Interviewer: The target is a thioesterase domain-containing protein from Pseudomonadota, possibly one domain of a longer chain. Its sequence is: MLRRLNSDTVMEVLGIEFLEASGTRVVATMPVDRRHVQIMGLLHGGVSVLLAETVASTLAYLGVDRDRQTVVGLEINANHLRPVRPGARLTAEATPIHRGKTTVVAQIVISDERGRTVSVSRCTNAVRARGATDG
The binder is a minibinder of 76 residues. The starting sequence is: RPYDPDPKKQMTLIVDVDKAESDITEAELIAKAYRDSEEFNRLFNLKLDVENAEVTFSDEGDFLRATARYRYKEAR

A model of the two together, with the target as the first chain:
């Protein structure tokens, strides 16, 4: 049974879809169903953080000079403000609050279909030089 | 609801280039938007229909913008 659930990324496994992507804004959605819940049957807070980090990392990556640079996650935090039951669909929006030479800090707001805030996160990505290649 | 799952699911990728830092032409920026979209689609395995994209160009004053709109490919 598990061998029949072929997936290339956690985004596919959890149903995360991008709606908008740029160096200044990333928006994605995610359904909430049995794949996303913790033992009490509500959305697992770690899954919310996974969604938040996904949009934040994408934001950081799209905002650097990708020929010369890459990004790697350093830190994420979250405040979980509203429980979520299966059947909901969440929207995550990442925007930059800081772009330095070596760090990108994003704010992420996850909201439900009614626009209520489910969680707020900040995520720091480090900006690193890409290794040289001989082409 | 702004993200109504009705059949109009699209993904929008936006590429902005600062006029003070580049003399990029409209054609070059549109080409860059296609290249960035293909890279994004590949890196994240997004299943975007990159061959049927709508790419528009706009002059935003301080920067130039290419906006690429894609639908997701249908599941097989």
């Amino acid at each position: 049974m598990l061998r029949r659930l072929n997936s290339d990324t956690v985004m596919e496994v959890l149903g995360i879809e991008f709606l908008e992507a740029s160096g200044t804004r990333v928006v994605a959605t995610m359904p909430v169903d049995r794949r996303h819940v913790q033992i009490m049957g509500l959305l697992h807070g770690g899954v919310s953080v996974l969604l938040a980090e996904t949009v934040a990392s994408t934001l950081a990556y799209l905002g650097v000079d990708r020929d010369r640079q890459t990004v790697v996650g350093l830190e994420i935090n979250a405040n979980h403000l509203r429980p979520v039951r299966p059947g909901a669909r969440l929207t995550a929006e990442a925007t930059p609050i800081h772009r330095g030479k070596t760090t990108v800090v994003a704010q992420i707001v996850i909201s439900d279909e009614r626009g209520r805030t489910v969680s707020v996160s900040r995520c720091t990505n480090a900006v690193r030089a890409r290794g040289a290649t001989d082409g | 609801r702004p993200y109504d799952p009705d059949p109009k699911k699209q993904m929008t990728l936006i590429v902005d280039v600062d006029k003070a830092e580049s003399d990029i032409t409209e054609a070059e920026l549109i080409a860059k938007a296609y290249r960035d979209s293909e890279e994004f689609n590949r890196l994240f395995n997004l299943k975007l229909d990159v061959e049927n994209a709508e790419v528009t160009f706009s002059d935003e004053g301080d920067f130039l913008r290419a906006t690429a709109r894609y639908r997701y490919k249908e599941a097989r």
How does this starting design sit on the target?

Designer: It lays its first strand along a target strand and packs its first helix beside it. Binder Thr12 and Ile14 make backbone hydrogen bonds to the target strand at Leu19 and Ala21, extending the sheet. From the helix, binder Phe40 packs on the target's Phe18, Ala21, Thr58 and Leu62, while Phe44 packs on Met11 and Phe18. At the rim, binder Asp36 and Glu39 form salt bridges, attractions between opposite charges, with the target's Arg66. Everything here, structures and rankings alike, comes from computation; no binding has been measured.

Interviewer: So "the parent" means the best-ranked design so far, and each edit is judged against it. The first round has one edit, Leu13→Phe, in the binder's first strand. How does it fare?

Designer: It scores above the parent and becomes the new parent. The old Leu13 only grazes the target's Ala21, whereas Phe13 packs on both Ala21 and Leu62. A likely reason is size: the larger aromatic ring covers more of a greasy patch. Binder Met11 gives up its contact with Ala21 in the exchange.

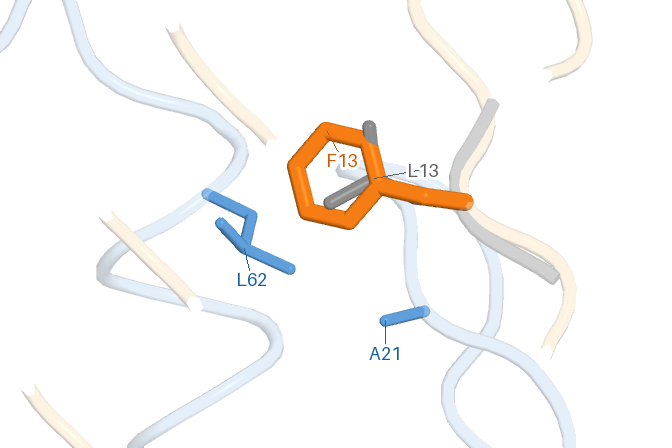
Close-up of Leu13→Phe, with the old side chain gray, the new one orange and the target's Ala21 and Leu62 blue. Here and below, any dashes link polar atoms that lie close in one sampled model; the discussion ignores those that don't recur across predictions.

Interviewer: The next round joins four edits: Gln10→Asn/Phe13→Met/Asp16→Ser/Glu39→Lys. The first three are in strand 1 and the last is in helix 1. What happens?

Designer: The combination falls far below the parent, which stays in place. Lys39 has no steady contact, so Glu39's salt bridge with the target's Arg66 and its hydrogen bond to Tyr61 are both gone. That fits simple charge logic, since a positive lysine has no attraction to a positive arginine. Met13 also keeps Ala21 but loses Leu62, Ser16 drops a faint touch on Thr24, and Asn10 changes little. The whole pose shifts too, so the drop can't be pinned on any one edit.

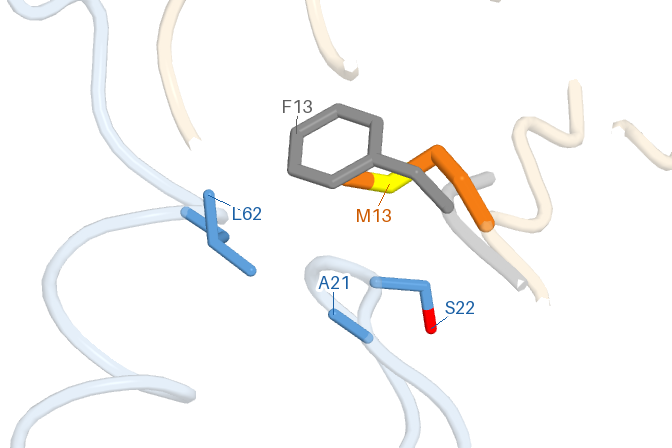
Close-up of Phe13→Met, with the target's Ala21, Ser22 and Leu62.

Interviewer: Now Tyr3→Gln/Thr12→Ile/Phe13→Met/Leu46→Trp, spread over an early loop, strand 1 and the loop after helix 1. Where does that land?

Designer: It is predicted to bind much more weakly, and the parent is unchanged. Met13 now only brushes the target's Ala21 and Leu62. Ile12 keeps the backbone hydrogen bonds to Leu19 and Ala21, but the side-chain packing on Glu20 disappears. Trp46 still packs on Phe18, just as Leu46 does, and residue 3 has no steady contact either way. Binder Phe40 slides off Phe18 and Ala21 toward Tyr61 and Arg66. Loss of greasy contact in the middle may be part of the cost, though four edits arrive together.

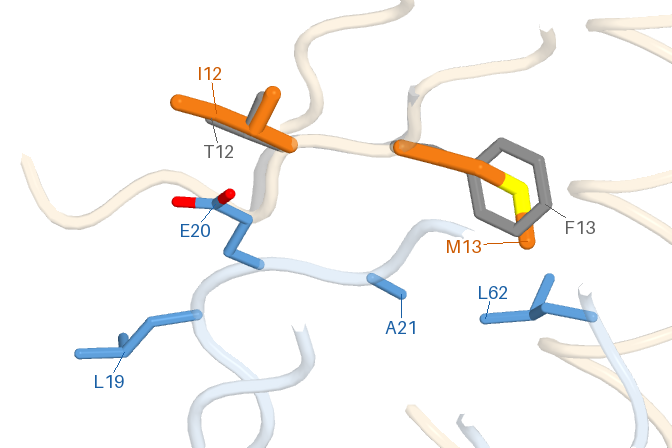
Close-up of Thr12→Ile and Phe13→Met, with the target's Leu19, Glu20, Ala21 and Leu62.

Interviewer: Next comes Phe13→Lys/Asp16→Phe/Glu39→Asp/Lys47→Val. Two edits are in strand 1, one is in helix 1 and one is in the following loop. And the outcome?

Designer: Predicted affinity decreases sharply, so the parent remains. The model can't place this variant with any confidence, which means its new contacts can't be read. What is at stake is clearer: in the parent, Phe13 packs on the target's Ala21 and Leu62, and Glu39 holds Arg66 and Tyr61. A charged lysine is probably a poor replacement for an aromatic ring on that greasy patch, but the round doesn't separate it from the other three edits.

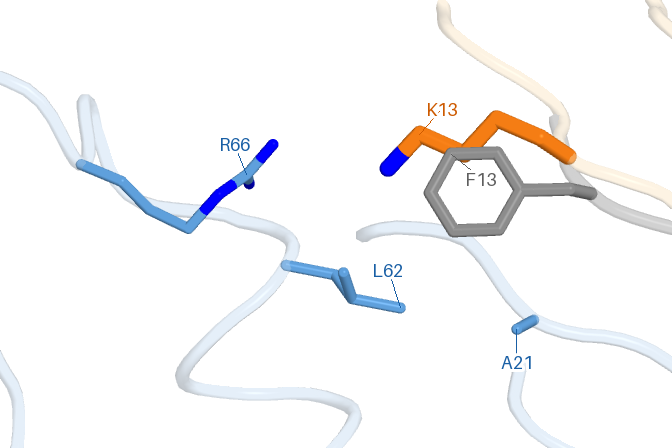
Close-up of Phe13→Lys, the variant laid onto the earlier design's pose, with the target's Ala21, Leu62 and Arg66.

Interviewer: Then Ile14→Thr/Phe40→Asp/Lys47→Gly/Tyr72→Val, which touches strand 1, helix 1, a loop and strand 3. How does it rank?

Designer: Far below the parent, which carries on. The binder takes up a different pose, and much of the old interface goes with it. Thr14 loses the backbone hydrogen bond to the target's Ala21 and the packing on Glu20 and Ser22. Val72 can't replace the hydrogen bond that Tyr72's side chain makes to the backbone of Phe18. Asp40 does gain a salt bridge with Arg66, yet of Phe40's four packing partners it keeps only Leu62. One new charge pair apparently doesn't make up for all those losses, and their separate shares stay unknown.

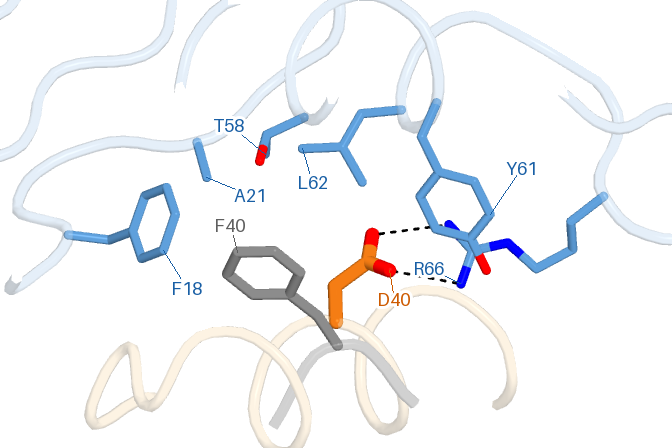
Close-up of Phe40→Asp, with the target's Phe18, Ala21, Thr58, Tyr61, Leu62 and Arg66.

Interviewer: Position 40 comes up again, this time alone: Phe40→Gln, in the middle of helix 1. What does the prediction say?

Designer: It scores far below the parent, and here a single edit accounts for the whole drop. No reliable pose comes out, so Gln40's own contacts are unknown. In the parent, Phe40 packs on the target's Phe18, Ala21, Thr58 and Leu62. Glutamine is polar and has no ring, so it is presumably a poor match for that mostly greasy surface. The parent stands.

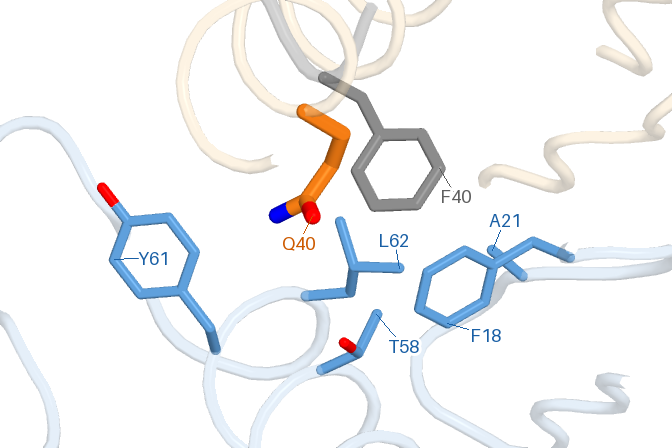
Close-up of Phe40→Gln, with the target's Phe18, Ala21, Thr58, Tyr61 and Leu62.

Interviewer: The next pair is in strand 1: Met11→Val/Phe13→Tyr. Better or worse?

Designer: Worse, though not by the wide margin of the last few rounds, and the parent is kept. Tyr13 holds the same packing on the target's Ala21 and Leu62 as Phe13. Val11 still packs on Phe18 but loses Leu19, perhaps because valine is shorter than methionine. Elsewhere, binder Glu39 loses its hydrogen bond to Tyr61. The two edits are never separated, so neither can be blamed alone.

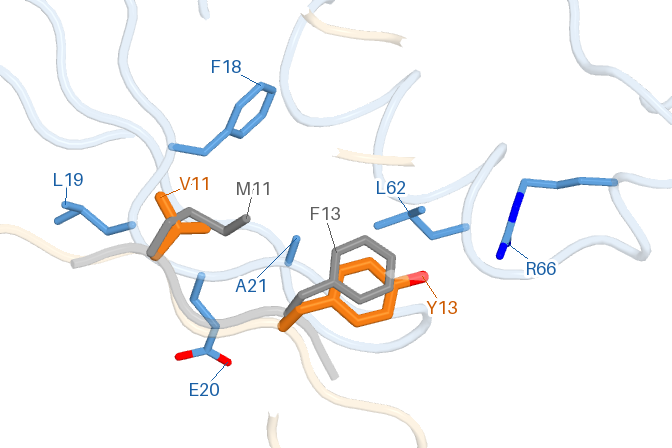
Close-up of Met11→Val and Phe13→Tyr, with the target's Phe18, Leu19, Glu20, Ala21, Leu62 and Arg66.

Interviewer: Now Asp6→Tyr/Phe44→Tyr, one in the loop near the start of the chain and one in helix 1. What is the result?

Designer: The pair is predicted to bind more tightly than the parent and replaces it. Tyr44 keeps Phe44's packing on the target's Met11, Phe18 and Thr58, and adds a hydrogen bond to Thr58. Tyrosine suits that mixed spot, plausibly because it pairs an aromatic ring with a polar hydroxyl. Residue 6 has no steady contact before or after, so any contribution from it is invisible here. The pose also shifts, and Glu39's hydrogen bond to Tyr61 is lost.

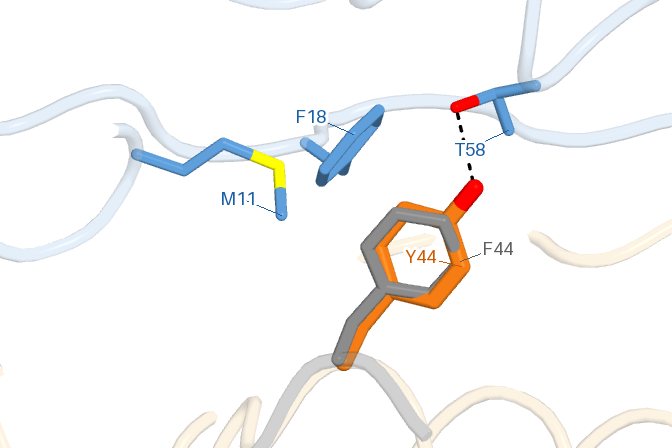
Close-up of Phe44→Tyr, with the target's Met11, Phe18 and Thr58.

Interviewer: On that new parent, the edits are Lys9→Ala/Asp36→Glu, in the loop before strand 1 and in helix 1. Any effect?

Designer: The score is about level with the parent, so the parent is retained. Ala9 gives up the salt bridge with the target's Glu17, but it also removes a positive charge sitting near Arg89. Those two effects may roughly cancel. Glu36 keeps the salt bridge with Arg66 that Asp36 makes, as expected from two acids of the same charge. The pose moves somewhat.

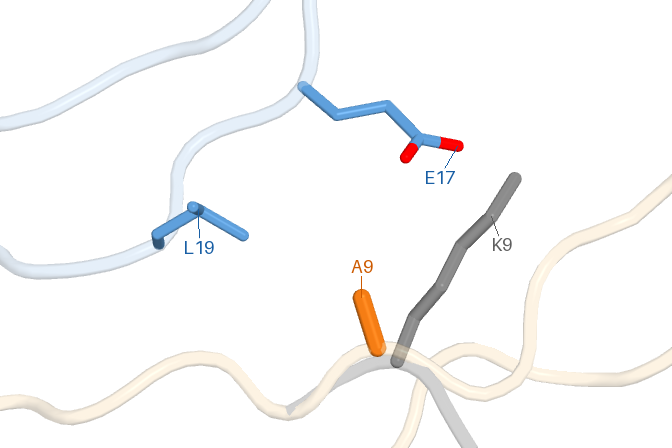
Close-up of Lys9→Ala, with the target's Glu17 and Leu19.

Interviewer: Four edits follow: Lys9→Gln/Met11→Lys/Asp16→Asn/Tyr44→His. The first is in the loop, the next two are in strand 1 and the last is in helix 1. How do they do?

Designer: Predicted affinity drops heavily, and the parent holds its place. Again there is no dependable pose, so only the parent's contacts can guide us. There, Met11 packs on the target's Phe18, Leu19 and Glu20, and Tyr44 packs on Met11, Phe18 and Thr58 with a hydrogen bond to Thr58. Placing a lysine's charge against Phe18 and Leu19 is a plausible source of trouble, but the round can't isolate it.

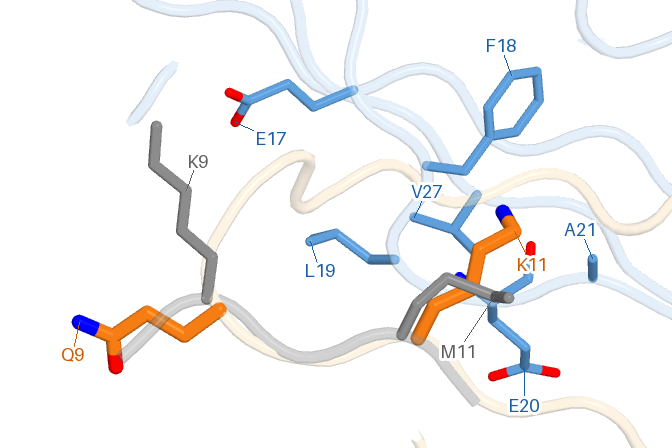
Close-up of Lys9→Gln and Met11→Lys, the variant laid onto the earlier design's pose, with the target's Glu17, Phe18, Leu19, Glu20, Ala21 and Val27.

Interviewer: The next set is Pro2→His/Lys9→Ala/Met11→Leu/Leu43→Lys: two loop positions, one in strand 1 and one in helix 1. Where does it rank?

Designer: Above the parent, and it takes over that role. Leu11 packs on the target's Phe18, Leu19 and Glu20 exactly as Met11 does. Lys43 still packs on Tyr61, probably through the greasy part of its long chain. Ala9 loses the salt bridge with Glu17, and residue 2 makes no steady contact in either version. The pose shifts, bringing Tyr44 onto Tyr61 and giving binder Asn45 a hydrogen bond to Asp8. The gain belongs to the set, not to any one member.

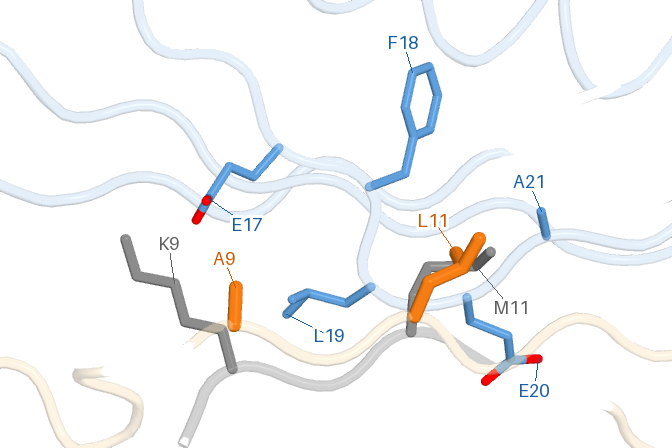
Close-up of Lys9→Ala and Met11→Leu, with the target's Glu17, Phe18, Leu19, Glu20 and Ala21.

Interviewer: With those four edits carried forward, the next are Arg1→Gly/Asp36→Glu, at the chain's first residue and in helix 1. What changes?

Designer: Very little in rank: the pair scores about the same, and the parent is kept. Residue 1 has no steady contact in either form. Glu36 preserves the salt bridge with the target's Arg66, while neighbouring Glu39 loses its own. Binder Tyr72 picks up packing on Glu17. Perhaps one acid on Arg66 does much of the work of two.

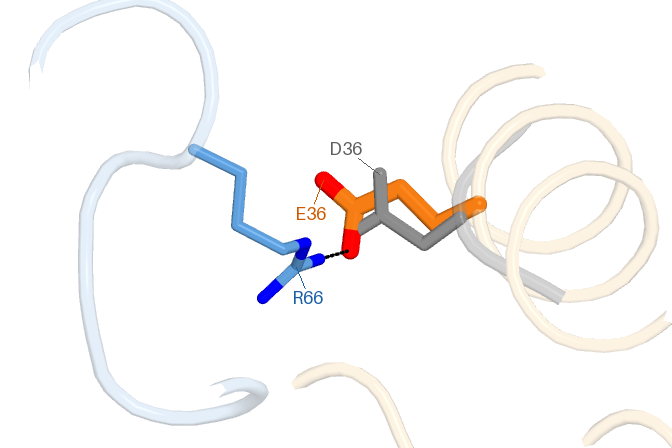
Close-up of Asp36→Glu in the round with Arg1→Gly, with the target's Arg66.

Interviewer: What about Asp36→Glu by itself?

Designer: It is on a par with the parent, which stays. The salt bridge with the target's Arg66 is there before and after. Keeping the negative charge seems to matter more than the one-carbon difference in length.

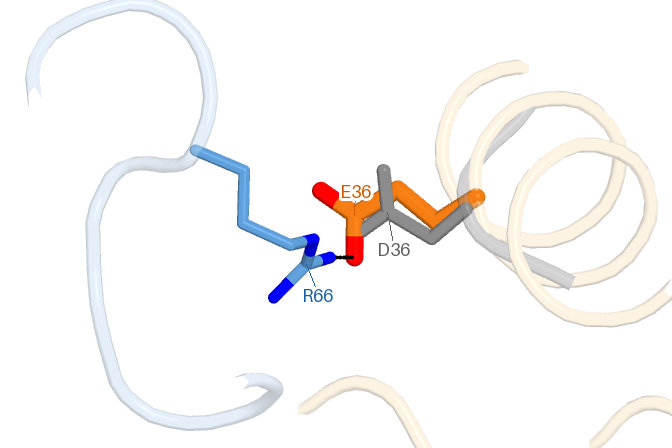
Close-up of Asp36→Glu as a single edit, with the target's Arg66.

Interviewer: And Lys8→Arg/Asp36→Glu, which adds a change in the loop before strand 1?

Designer: Once more there is no real difference, and the parent is unchanged. Residue 8 has no steady contact as lysine or as arginine, and both carry a positive charge. Glu36 again holds the target's Arg66.

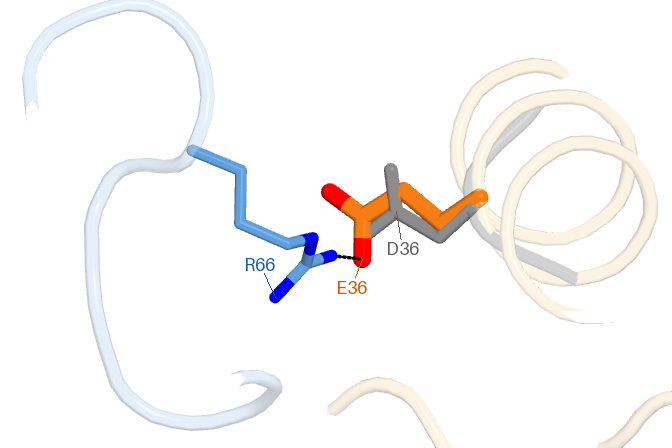
Close-up of Asp36→Glu in the round with Lys8→Arg, with the target's Arg66.

Interviewer: Now Glu39→Arg/Lys43→Glu/Leu46→His/Tyr72→Ile: two in helix 1, one in the loop after it and one in strand 3. What does this do?

Designer: It scores far below the parent, so nothing is carried forward. Arg39 sits close to two like charges on the target, Arg66 and Arg130, though it finds a salt bridge with Asp67. Glu43 keeps contact with Tyr61 and gains a salt bridge with Arg66. Against that, His46 no longer packs on Phe18, and Ile72 loses the side-chain hydrogen bond to Phe18's backbone. Salt bridges from binder Asp36 to Arg66 and Lys47 to Glu12 also vanish, as does Asn45's hydrogen bond to Asp8. The new charge pairs seem not to repay the losses, but no single edit can be held responsible.

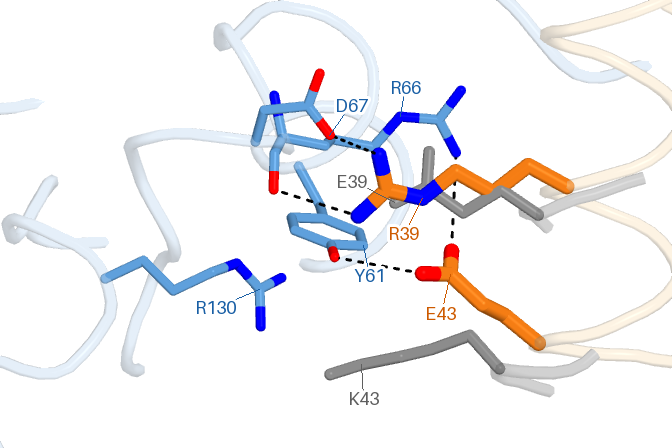
Close-up of Glu39→Arg and Lys43→Glu, with the target's Tyr61, Arg66, Asp67 and Arg130.

Interviewer: Phe13→Met appears earlier in company. Here it stands alone in strand 1. What is its own effect?

Designer: It is predicted to bind more weakly, a clear step down but not a collapse. Met13 only skims the target's Ala21 and Leu62, where Phe13 packs on both, and neighbouring Ile14 loses its packing on Glu20. Methionine is greasy too, so the missing aromatic ring is the likelier explanation. The parent remains.

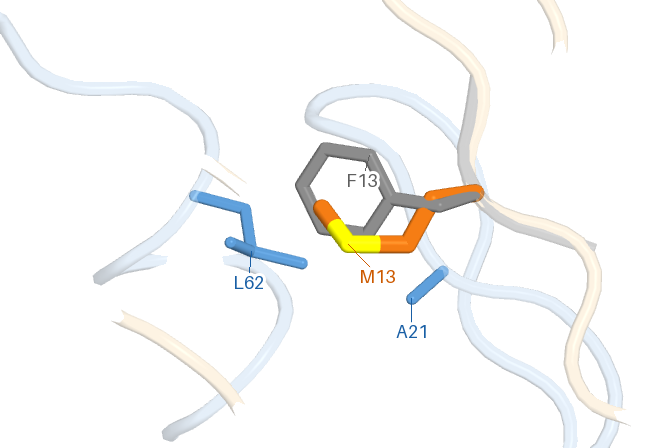
Close-up of Phe13→Met as a single edit, with the target's Ala21 and Leu62.

Interviewer: The last round is Leu11→Met/Lys43→Met, in strand 1 and helix 1. How does it compare?

Designer: It scores below the parent, which keeps its place. Met11 holds the target's Phe18 and Leu19 but loses Glu20, and Met43 barely reaches Tyr61. Asn45's hydrogen bond to Asp8 goes as well, while Phe40 gains packing on Leu62. The contact losses fit the lower rank, without showing which edit matters more.

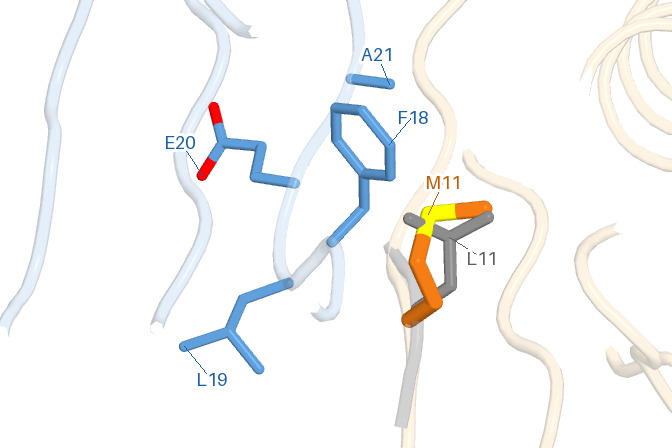
Close-up of Leu11→Met, with the target's Phe18, Leu19, Glu20 and Ala21.

Interviewer: So which design finishes on top?

Designer: The one from the round with Pro2→His/Lys9→Ala/Met11→Leu/Leu43→Lys, which also carries Leu13→Phe and Asp6→Tyr/Phe44→Tyr. It ranks far above the starting design, and its predicted interface is confident. Its sequence is: RHYDPYPKAQLTFIVDVDKAESDITEAELIAKAYRDSEEFNRKYNLKLDVENAEVTFSDEGDFLRATARYRYKEAR

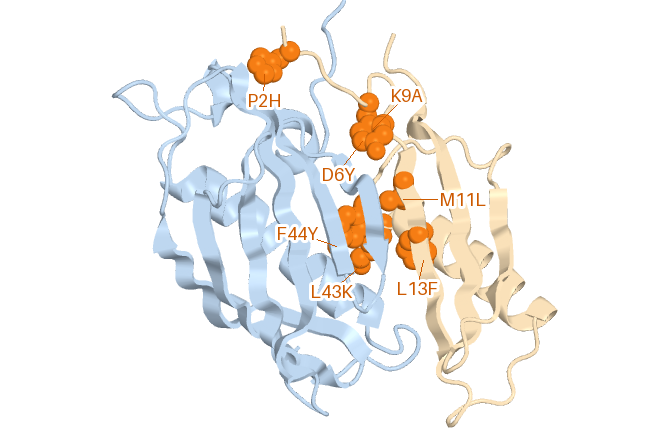
The whole final complex, target pale blue and binder pale orange, with the side chains that differ from the start shown as orange spheres.

Interviewer: What, then, does this target want from a binder?

Designer: The predictions favor a greasy, partly aromatic core with acids at its edge. Position 40 gives the firmest lesson: keep phenylalanine against the target's Phe18, Ala21 and Thr58, because glutamine alone is enough for a large predicted loss. Position 13 also favors phenylalanine, over Ala21 and Leu62; leucine and methionine each rank lower in single-edit comparisons.

Position 11 appears to want a greasy side chain on Phe18 and Leu19. Leucine is in the best design, but it is never tested alone, and lysine fails only in company. At 44, tyrosine looks well suited to packing plus a hydrogen bond with Thr58, again with some doubt because its edit has a partner.

Near the target's Arg66, position 36 needs an acid, and aspartate and glutamate serve equally well. Glutamate at 39 seems worth keeping, since both rounds that make it positive rank far lower, although other edits accompany it. Lysine at 43 can lie along Tyr61. Leu46 and Tyr72, which both meet Phe18, are sensible to leave alone, as is the backbone pairing of strand 1 with Leu19 and Ala21.

What to avoid is polar or charged side chains in the greasy center, and positive charge facing Arg66. A new salt bridge there doesn't appear to buy back lost packing.